Biochemist: The surface the binder covers here is mostly helical, with acidic and basic side chains set among small greasy ones. It belongs to a MerR family DNA-binding transcriptional regulator from Cryobacterium, a class of protein that controls genes by binding promoter DNA. The binder is a nanobody, and these are the two starting sequences.
Target: MLIGEFAERTGLSQRTVRHYDEIHILQASGRSDSGYRLYAPADLDRARIIRSLRALSLTHPEIKDALTTLDLVDSDPDATVSTIRRDLAILISDIEARECSLREQVRVASGFVDLLRSL
Starting binder, the first reference: QVQLVESGGGSVQAGGSLRLSCAASGVTFRDYVMGWFRQAPGKQREFVAAIRGATDSTYYADSVKGRFTITRDNAKNTMYLQMDSLKPEDTAVYYCNAARYSGGRVRDDYWGQGTQVTVSS

Predicted starting complex, target first:
Amino acid sequence: MLIGEFAERTGLSQRTVRHYDEIHILQASGRSDSGYRLYAPADLDRARIIRSLRALSLTHPEIKDALTTLDLVDSDPDATVSTIRRDLAILISDIEARECSLREQVRVASGFVDLLRSL
Amino acid sequence: QVQLVESGGGSVQAGGSLRLSCAASGVTFRDYVMGWFRQAPGKQREFVAAIRGATDSTYYADSVKGRFTITRDNAKNTMYLQMDSLKPEDTAVYYCNAARYSGGRVRDDYWGQGTQVTVSS
Repeated sequence: MLIGEFAERTGLSQRTVRHYDEIHILQASGRSDSGYRLYAPADLDRARIIRSLRALSLTHPEIKDALTTLDLVDSDPDATVSTIRRDLAILISDIEARECSLREQVRVASGFVDLLRSL
Repeated sequence: QVQLVESGGGSVQAGGSLRLSCAASGVTFRDYVMGWFRQAPGKQREFVAAIRGATDSTYYADSVKGRFTITRDNAKNTMYLQMDSLKPEDTAVYYCNAARYSGGRVRDDYWGQGTQVTVSS
């Protein structure tokens, strides 16, 4: 699919999609004969992962590193290579810590709303 | 420049305990993820446990959760792996590892020479 359809289906702007290609976190899967970017259905899945990590406040460099770990886990049968399993375990724990922090923020906000309503 | 020296390996009966040590030099623990890996004969090296130097956050492979505990002693610049409820499948050479973790990426992997752990049924 071309960038216009890809942007629409991912909820990203075309500028954001071009930027992600330029910084190598979401590269186009190919080019048309005229040189236009082409995206495959698997690129939709990668875009969902990127949006999730952005929602958890990861920076673009952090997202690139996380995607590198995920790609190595999926693409290398010797990704039983033990350092990749360490990197995945660390990534999971880091995401869990962000979840824990968000739950605490929700508790604080809820308590403050209750206080305000009691006035 | 970076040197990692394992010790504390040996032979024990199933259900027994061992404590591995890794003495480190040339590393600043705060900048590193310190870890343990193991390799059984004819098998690939596998992740066992890690500790992040900056936070003391710990990470375990599923196969050792609840049985193994990773700790560190900053005064001695030494990392430990307490191994309890040992099983014959824990038999392996255990390797100390130091890896710089920055921005979600691992760099500067350093390895010790290994220490043998043998668990008899």
Which target residues make up that surface?

Structural biologist: Numbering simply runs along each chain as shown. The helices supply the acids D65, D87, D94 and E96, the bases R85 and R86, the greasy L72, A89 and I90, and the small polar T68, T69, S82, T83 and S93. T80 sits in a loop. Everything said here about structure or binding is a structure prediction model's reasonable guess, not a laboratory measurement. The model also gives no trustworthy placement of the starting binder on the target, so its contacts can't be read at the outset.

Biochemist: Take R52K/Y59D first. Both positions are in CDR2. Lysine keeps the positive charge at 52, while aspartate swaps a large aromatic ring for a small negative group at 59.

Structural biologist: Predicted affinity is lower, so the reference stays as it was. Neither residue has a dependable placement before or after. The loss of greasy bulk at 59 may contribute, but with two edits made together neither can be blamed.

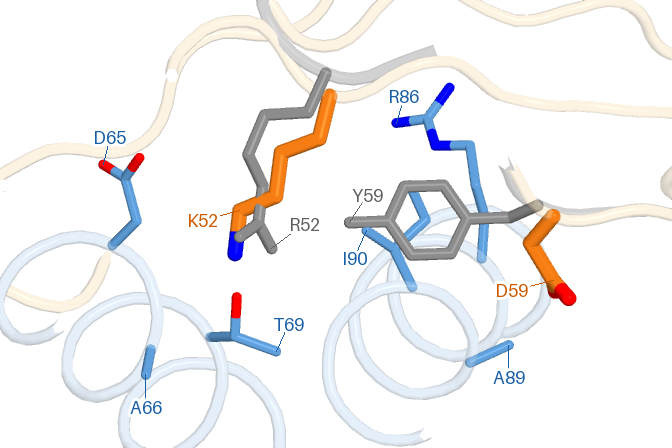
Close-up of R52K/Y59D with the old side chains in gray, the new ones in orange and target residues, including D65, R86 and I90, in blue. These views use one predicted model apiece and draw its polar contacts as dashes; the text goes by what most predictions agree on, which may be fewer bonds.

Biochemist: Next is G103R, in CDR3. Glycine has no side chain, and arginine is long and positively charged. The target has several acids. What happens?

Structural biologist: This candidate also has lower predicted affinity, and G103 is kept. The contacts are unresolved in both versions. Perhaps the loop has little room for a large side chain at this point, though that is only an inference.

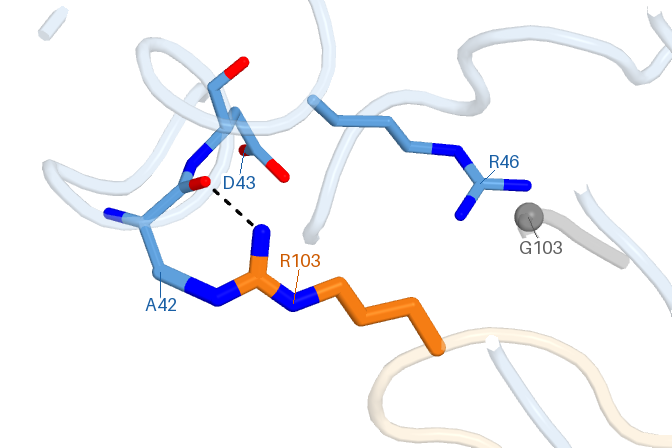
Close-up of G103R, with target residues A42, D43 and R46.

Biochemist: Now V33D/G103T. In CDR1, a greasy valine becomes a negatively charged aspartate, and in CDR3 the same glycine becomes a small polar threonine.

Structural biologist: The model again ranks the candidate below the reference, with predicted affinity lower. No reliable contacts explain it. Putting a charge where a greasy side chain was may be costly, but the pair doesn't show which edit matters.

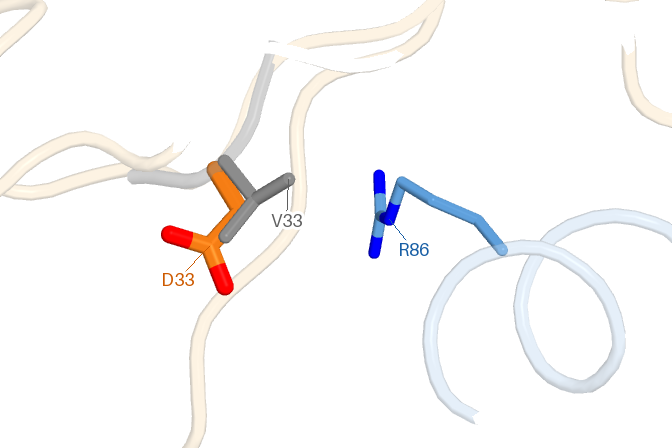
Close-up of V33D, with target residue R86.

Biochemist: N97Y is a single edit at the start of CDR3. It replaces a compact polar side chain with a large aromatic one, which could offer more surface for packing.

Structural biologist: Predicted affinity is lower, and N97 remains. The model doesn't settle on a placement for either residue, so the cause is open. Tyrosine may simply be too big for the spot.

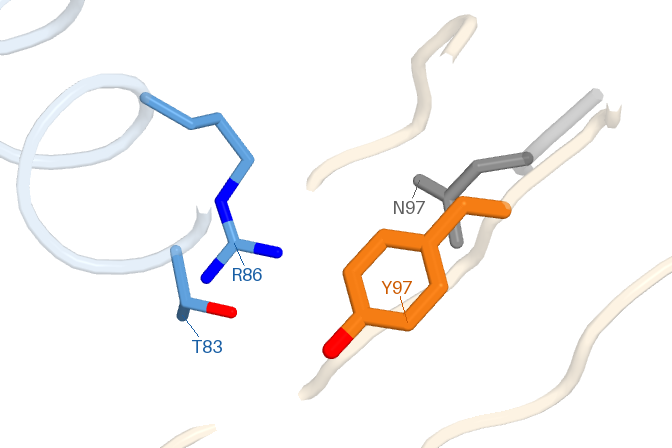
Close-up of N97Y, with target residues T83 and R86.

Biochemist: Back in CDR2, R52F trades a flexible positive charge for a flat aromatic ring, this time with nothing else changed.

Structural biologist: That makes predicted affinity lower, and the reference keeps R52. Because the edit stands alone, the drop belongs to it. Loss of the positive charge is a plausible reason on a target with several acids, although no trusted contact confirms it yet.

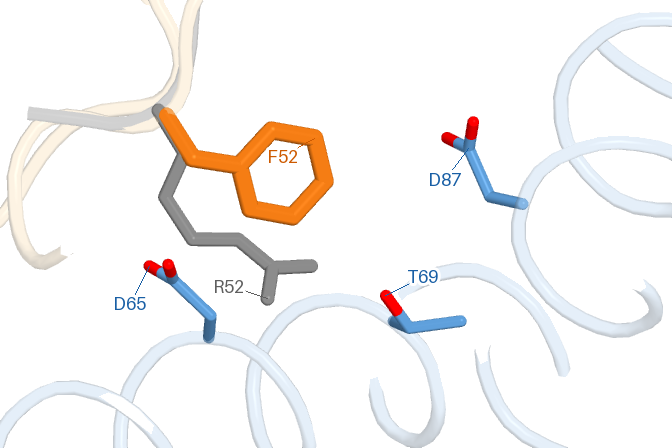
Close-up of R52F, with target residues D65, T69 and D87.

Biochemist: A99R puts a long, charged side chain in CDR3 where there was only a methyl group.

Structural biologist: Lower predicted affinity once more, so A99 stays. There is no dependable view of the contacts on either side of the change. The added bulk may disturb the loop.

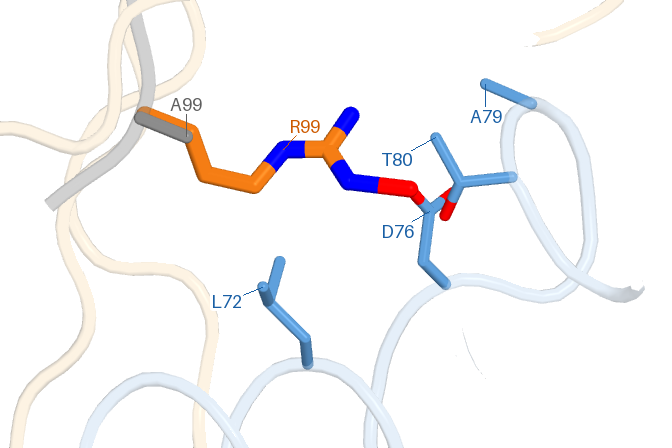
Close-up of A99R, with target residues L72, D76, A79 and T80.

Biochemist: R52L/S102T is next. Leucine is greasy and uncharged in CDR2, and threonine adds one methyl group to a serine in CDR3.

Structural biologist: Predicted affinity is lower than the reference's, and neither edit is carried forward. The modelled contacts are too uncertain to interpret. Losing the charge at 52 could be part of it, but the share of S102T is unknown.

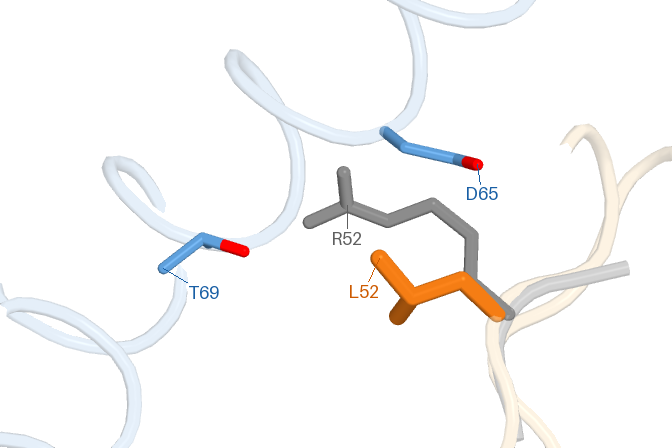
Close-up of R52L, with target residues D65 and T69.

Biochemist: What about A99P? Proline is close to alanine in size, but it stiffens the backbone of CDR3.

Structural biologist: The candidate loses ground, with lower predicted affinity, and alanine is retained. Contacts offer no guidance here. The likeliest reason is the stiffness, since proline limits the shapes the loop can take.

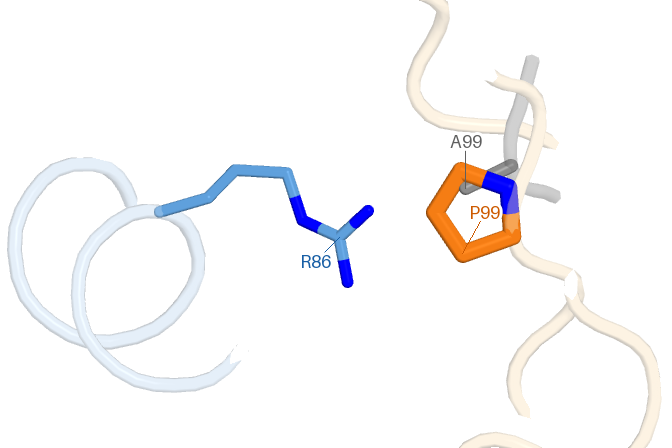
Close-up of A99P, with target residue R86.

Biochemist: G103H/G104K fills two neighboring glycines in CDR3, one with a ring and the other with a long positive side chain.

Structural biologist: Predicted affinity is lower, and both glycines stay. Their contacts can't be assigned with any confidence. Two bulky side chains may restrict a loop that glycine leaves flexible, but the effects of the two edits can't be separated.

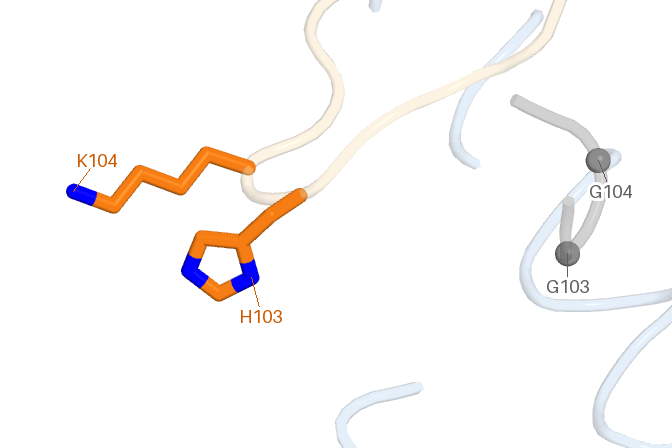
Close-up of G103H/G104K, with no target residue close enough to be drawn.

Biochemist: Y59T/V106L comes next. In CDR2 the tyrosine shrinks to threonine, and in CDR3 valine becomes the slightly larger, still greasy leucine.

Structural biologist: Here too predicted affinity is lower, and the reference is unchanged. Neither side chain has a secure placement. Threonine gives up most of tyrosine's bulk, which may matter, but V106L came with it and could share the cost.

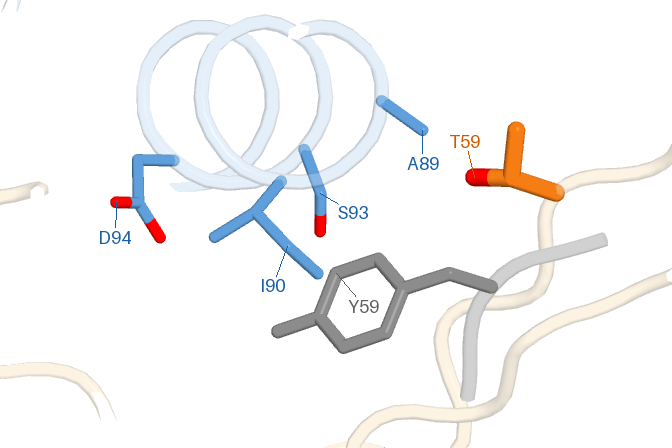
Close-up of Y59T, with target residues A89, I90, S93 and D94.

Biochemist: Y59F/A99P keeps the ring at 59 and removes only its hydroxyl. The proline in CDR3 is the one already seen alone.

Structural biologist: Predicted affinity is lower, so the reference holds. Since A99P by itself also scores below the reference, proline may account for the drop. What phenylalanine does remains unclear, and the contacts can't help.

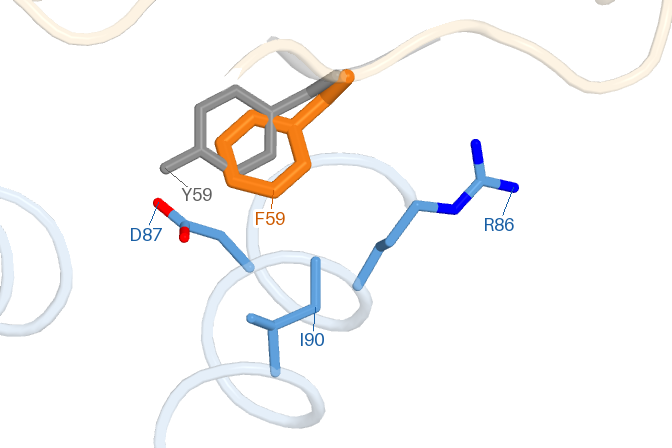
Close-up of Y59F, with target residues R86, D87 and I90.

Biochemist: Y59I tests the position alone. Isoleucine is greasy and branched, with neither ring nor hydroxyl.

Structural biologist: Predicted affinity is about the same, and the reference keeps its tyrosine. The contacts remain unreadable, but the result suggests that a greasy side chain of fair size can stand in for the ring.

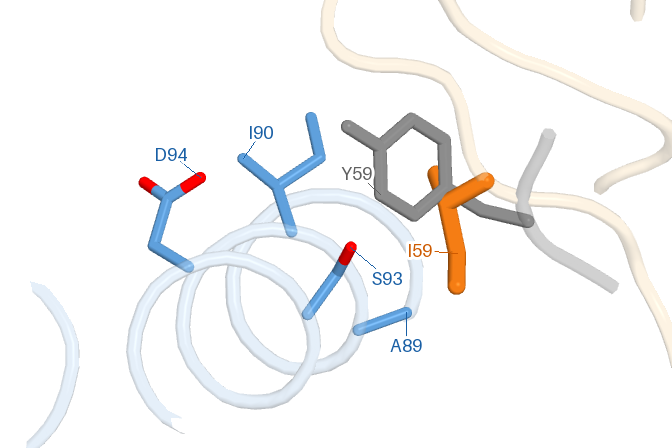
Close-up of Y59I, with target residues A89, I90, S93 and D94.

Biochemist: Then Y59L. Leucine has the same atoms as isoleucine but branches one carbon further out.

Structural biologist: Predicted affinity is lower this time, and tyrosine stays. Greasiness alone is therefore not enough. Side-chain shape may count as well, though no reliable contact shows how.

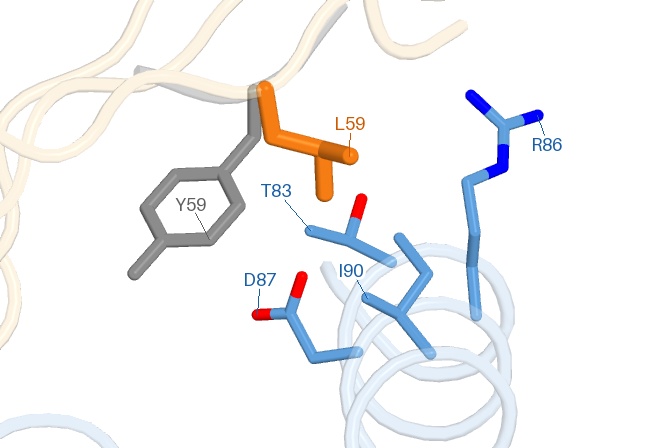
Close-up of Y59L, with target residues T83, R86, D87 and I90.

Biochemist: G53V/V106R changes two loops at once. CDR2 gains a greasy side chain in place of glycine, and CDR3 swaps a greasy valine for a long positive arginine.

Structural biologist: Predicted affinity is higher, and the candidate becomes the new reference, carrying V53 and R106. The binder can now be placed more securely, yet neither new residue holds a lasting contact with the target. The contacts don't explain the gain, and the two edits can't be told apart.

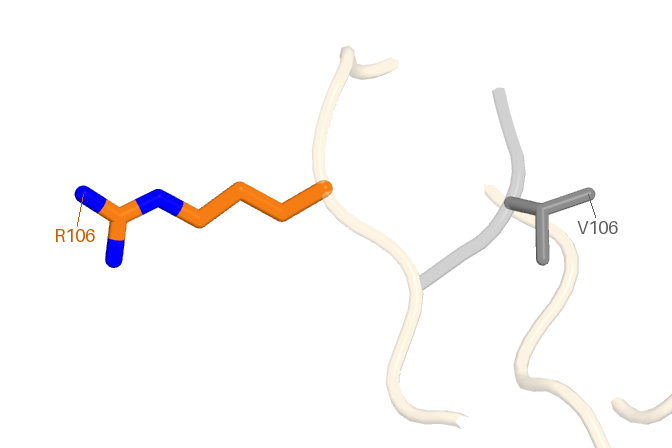
Close-up of V106R, with no target residue close enough to be drawn.

Biochemist: On that reference, V33A/G103E trims the CDR1 valine to alanine and puts a negative charge on the CDR3 glycine.

Structural biologist: Predicted affinity is much lower, and both edits are dropped. In the reference, V33 packs against the target's I90, and G103 lies at the edge of D65 with only slight contact. In the candidate, the model loses its grip on both placements. Alanine has less to pack with, and glutamate may be repelled by the like charge of D65. Either could contribute.

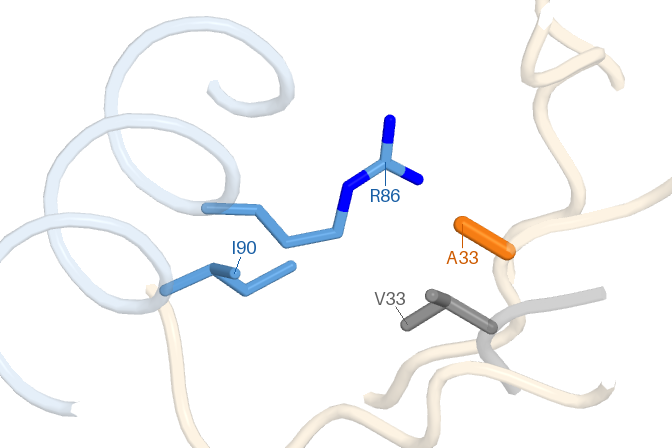
Close-up of V33A, with target residues R86 and I90.

Biochemist: S57N is a modest change in CDR2, from one small polar side chain to a slightly longer one.

Structural biologist: Predicted affinity is higher, and N57 joins the reference. S57 has no lasting contact, and N57 only grazes the target's D94. Elsewhere, the binder's R106 gains a salt bridge with D87, while its D109 loses one with R86. The gain belongs to this single edit, but such a mixed exchange doesn't fully explain it.

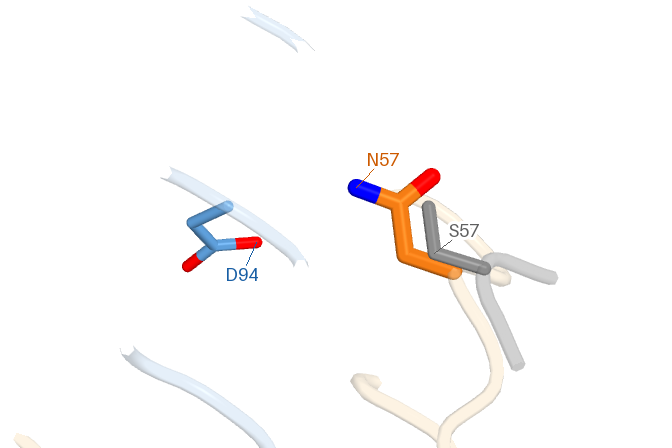
Close-up of S57N, with target residue D94.

Biochemist: R52I returns to CDR2, replacing the arginine with a greasy, uncharged side chain. Can the contacts be read now?

Structural biologist: They can for the reference. Predicted affinity is much lower, and R52 is kept. The arginine forms a salt bridge with the target's D94, which isoleucine cannot do because it has no charge. That probably accounts for much of the loss, although I52 itself has no trustworthy placement.

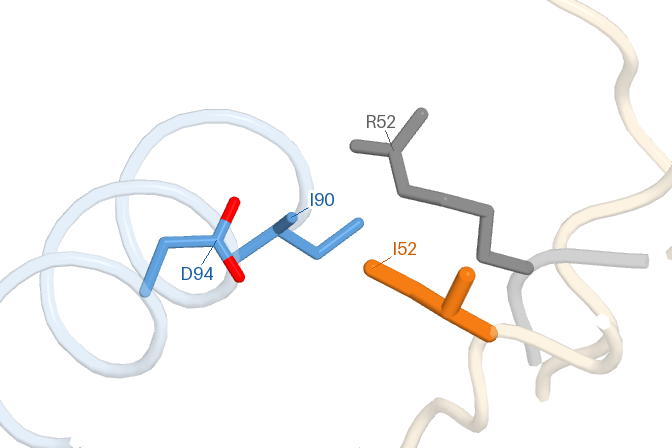
Close-up of R52I, with target residues I90 and D94.

Biochemist: R106T/R107Y removes two neighboring positive charges from CDR3. One arginine becomes a small polar threonine and the other an aromatic tyrosine. R106 was itself introduced earlier, so what was it doing?

Structural biologist: Predicted affinity is higher, and both edits enter the reference. R106 had been busy, with salt bridges to D65 and D87, hydrogen bonds to T69 and the backbone of D65, and packing against T68. T106 instead hydrogen-bonds to R86 and D87, packs against both, and adds a hydrogen bond from its own backbone to D87.

Position 107 has no lasting contact before or after. Elsewhere, Q44 now packs against T80, R105 against L72, and the backbone of G104 hydrogen-bonds to T69. In exchange, V33 loses I90, and both R52 and Y59 lose D94. The new set of contacts may suit the surface better overall, but the gain can't be assigned to either edit.

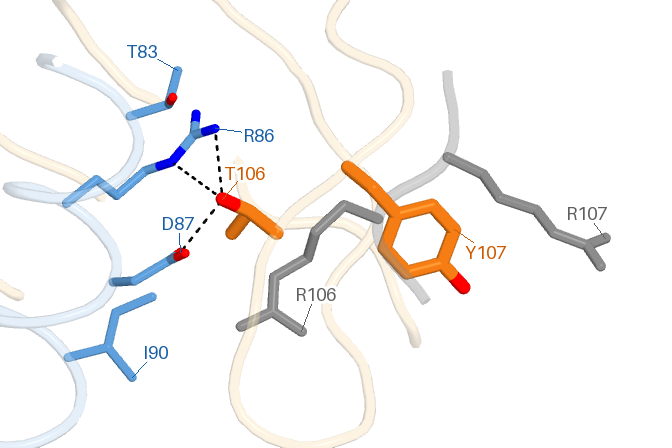
Close-up of R106T/R107Y, with target residues T83, R86, D87 and I90.

Biochemist: Which design is best overall, and how does it differ from the start?

Structural biologist: It is this last reference, with G53V, S57N, V106T and R107Y relative to the start. Its predicted affinity is much higher than the starting binder's, and the model has moderate confidence in its interface.
Best design: QVQLVESGGGSVQAGGSLRLSCAASGVTFRDYVMGWFRQAPGKQREFVAAIRVATDNTYYADSVKGRFTITRDNAKNTMYLQMDSLKPEDTAVYYCNAARYSGGRTYDDYWGQGTQVTVSS

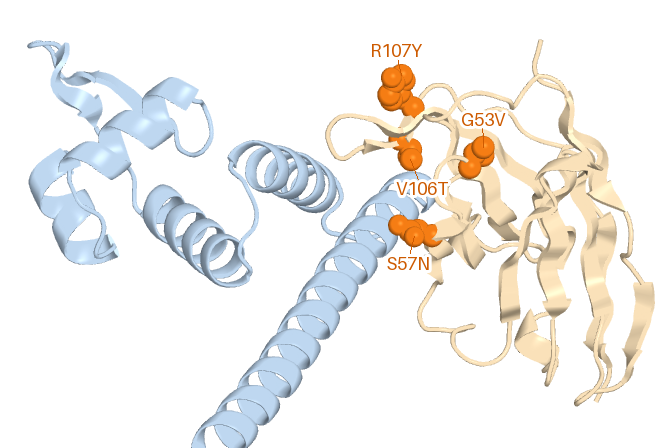
The whole final complex, with the target in pale blue, the binder in pale orange and the side chains that differ from the start as orange spheres.

Biochemist: What, then, does this target want from a binder?

Structural biologist: The predictions favor a binder built around R86. In the best design, F37, F47 and A50 pack against it, N97 and T106 hydrogen-bond to it, and D109 forms a salt bridge with it. So the center calls for greasy or aromatic side chains, compact polar ones at 97 and 106, and an acid at 109. The framework contributes too, with F37 and W111 on T83, F47 on A89, R45 hydrogen-bonded to S82 and Q44 on T80. None of those framework residues was varied, nor was D109, so their importance is inferred from contacts alone.

Beside that center, Y59 packs against A89, I90 and S93, and Y101 also packs against I90. Position 59 favors tyrosine, with isoleucine about equal and leucine worse. Aspartate and threonine also did worse there, but only alongside other edits.

At 52, keep arginine. Phenylalanine and isoleucine each lowered predicted affinity on their own. The salt bridge with D94 is a likely reason in the earlier reference, but it is absent from the best design, so arginine's value there is less certain.

In CDR3, leave G103 and A99 small. Arginine was unfavorable at either position, as was proline at 99. G104 reaches T69 through its backbone, and R105 covers L72. Threonine at 106 looks better than arginine, but only as tested together with R107Y. Asparagine at 57 is favored on its own evidence, while V53 is supported only as part of a pair.

Avoid tyrosine at 97, and be wary of changing V33, since both replacements came in losing pairs. The broader lesson is that more charge is not automatically better: the best design gave up several salt bridges and still gained in predicted affinity.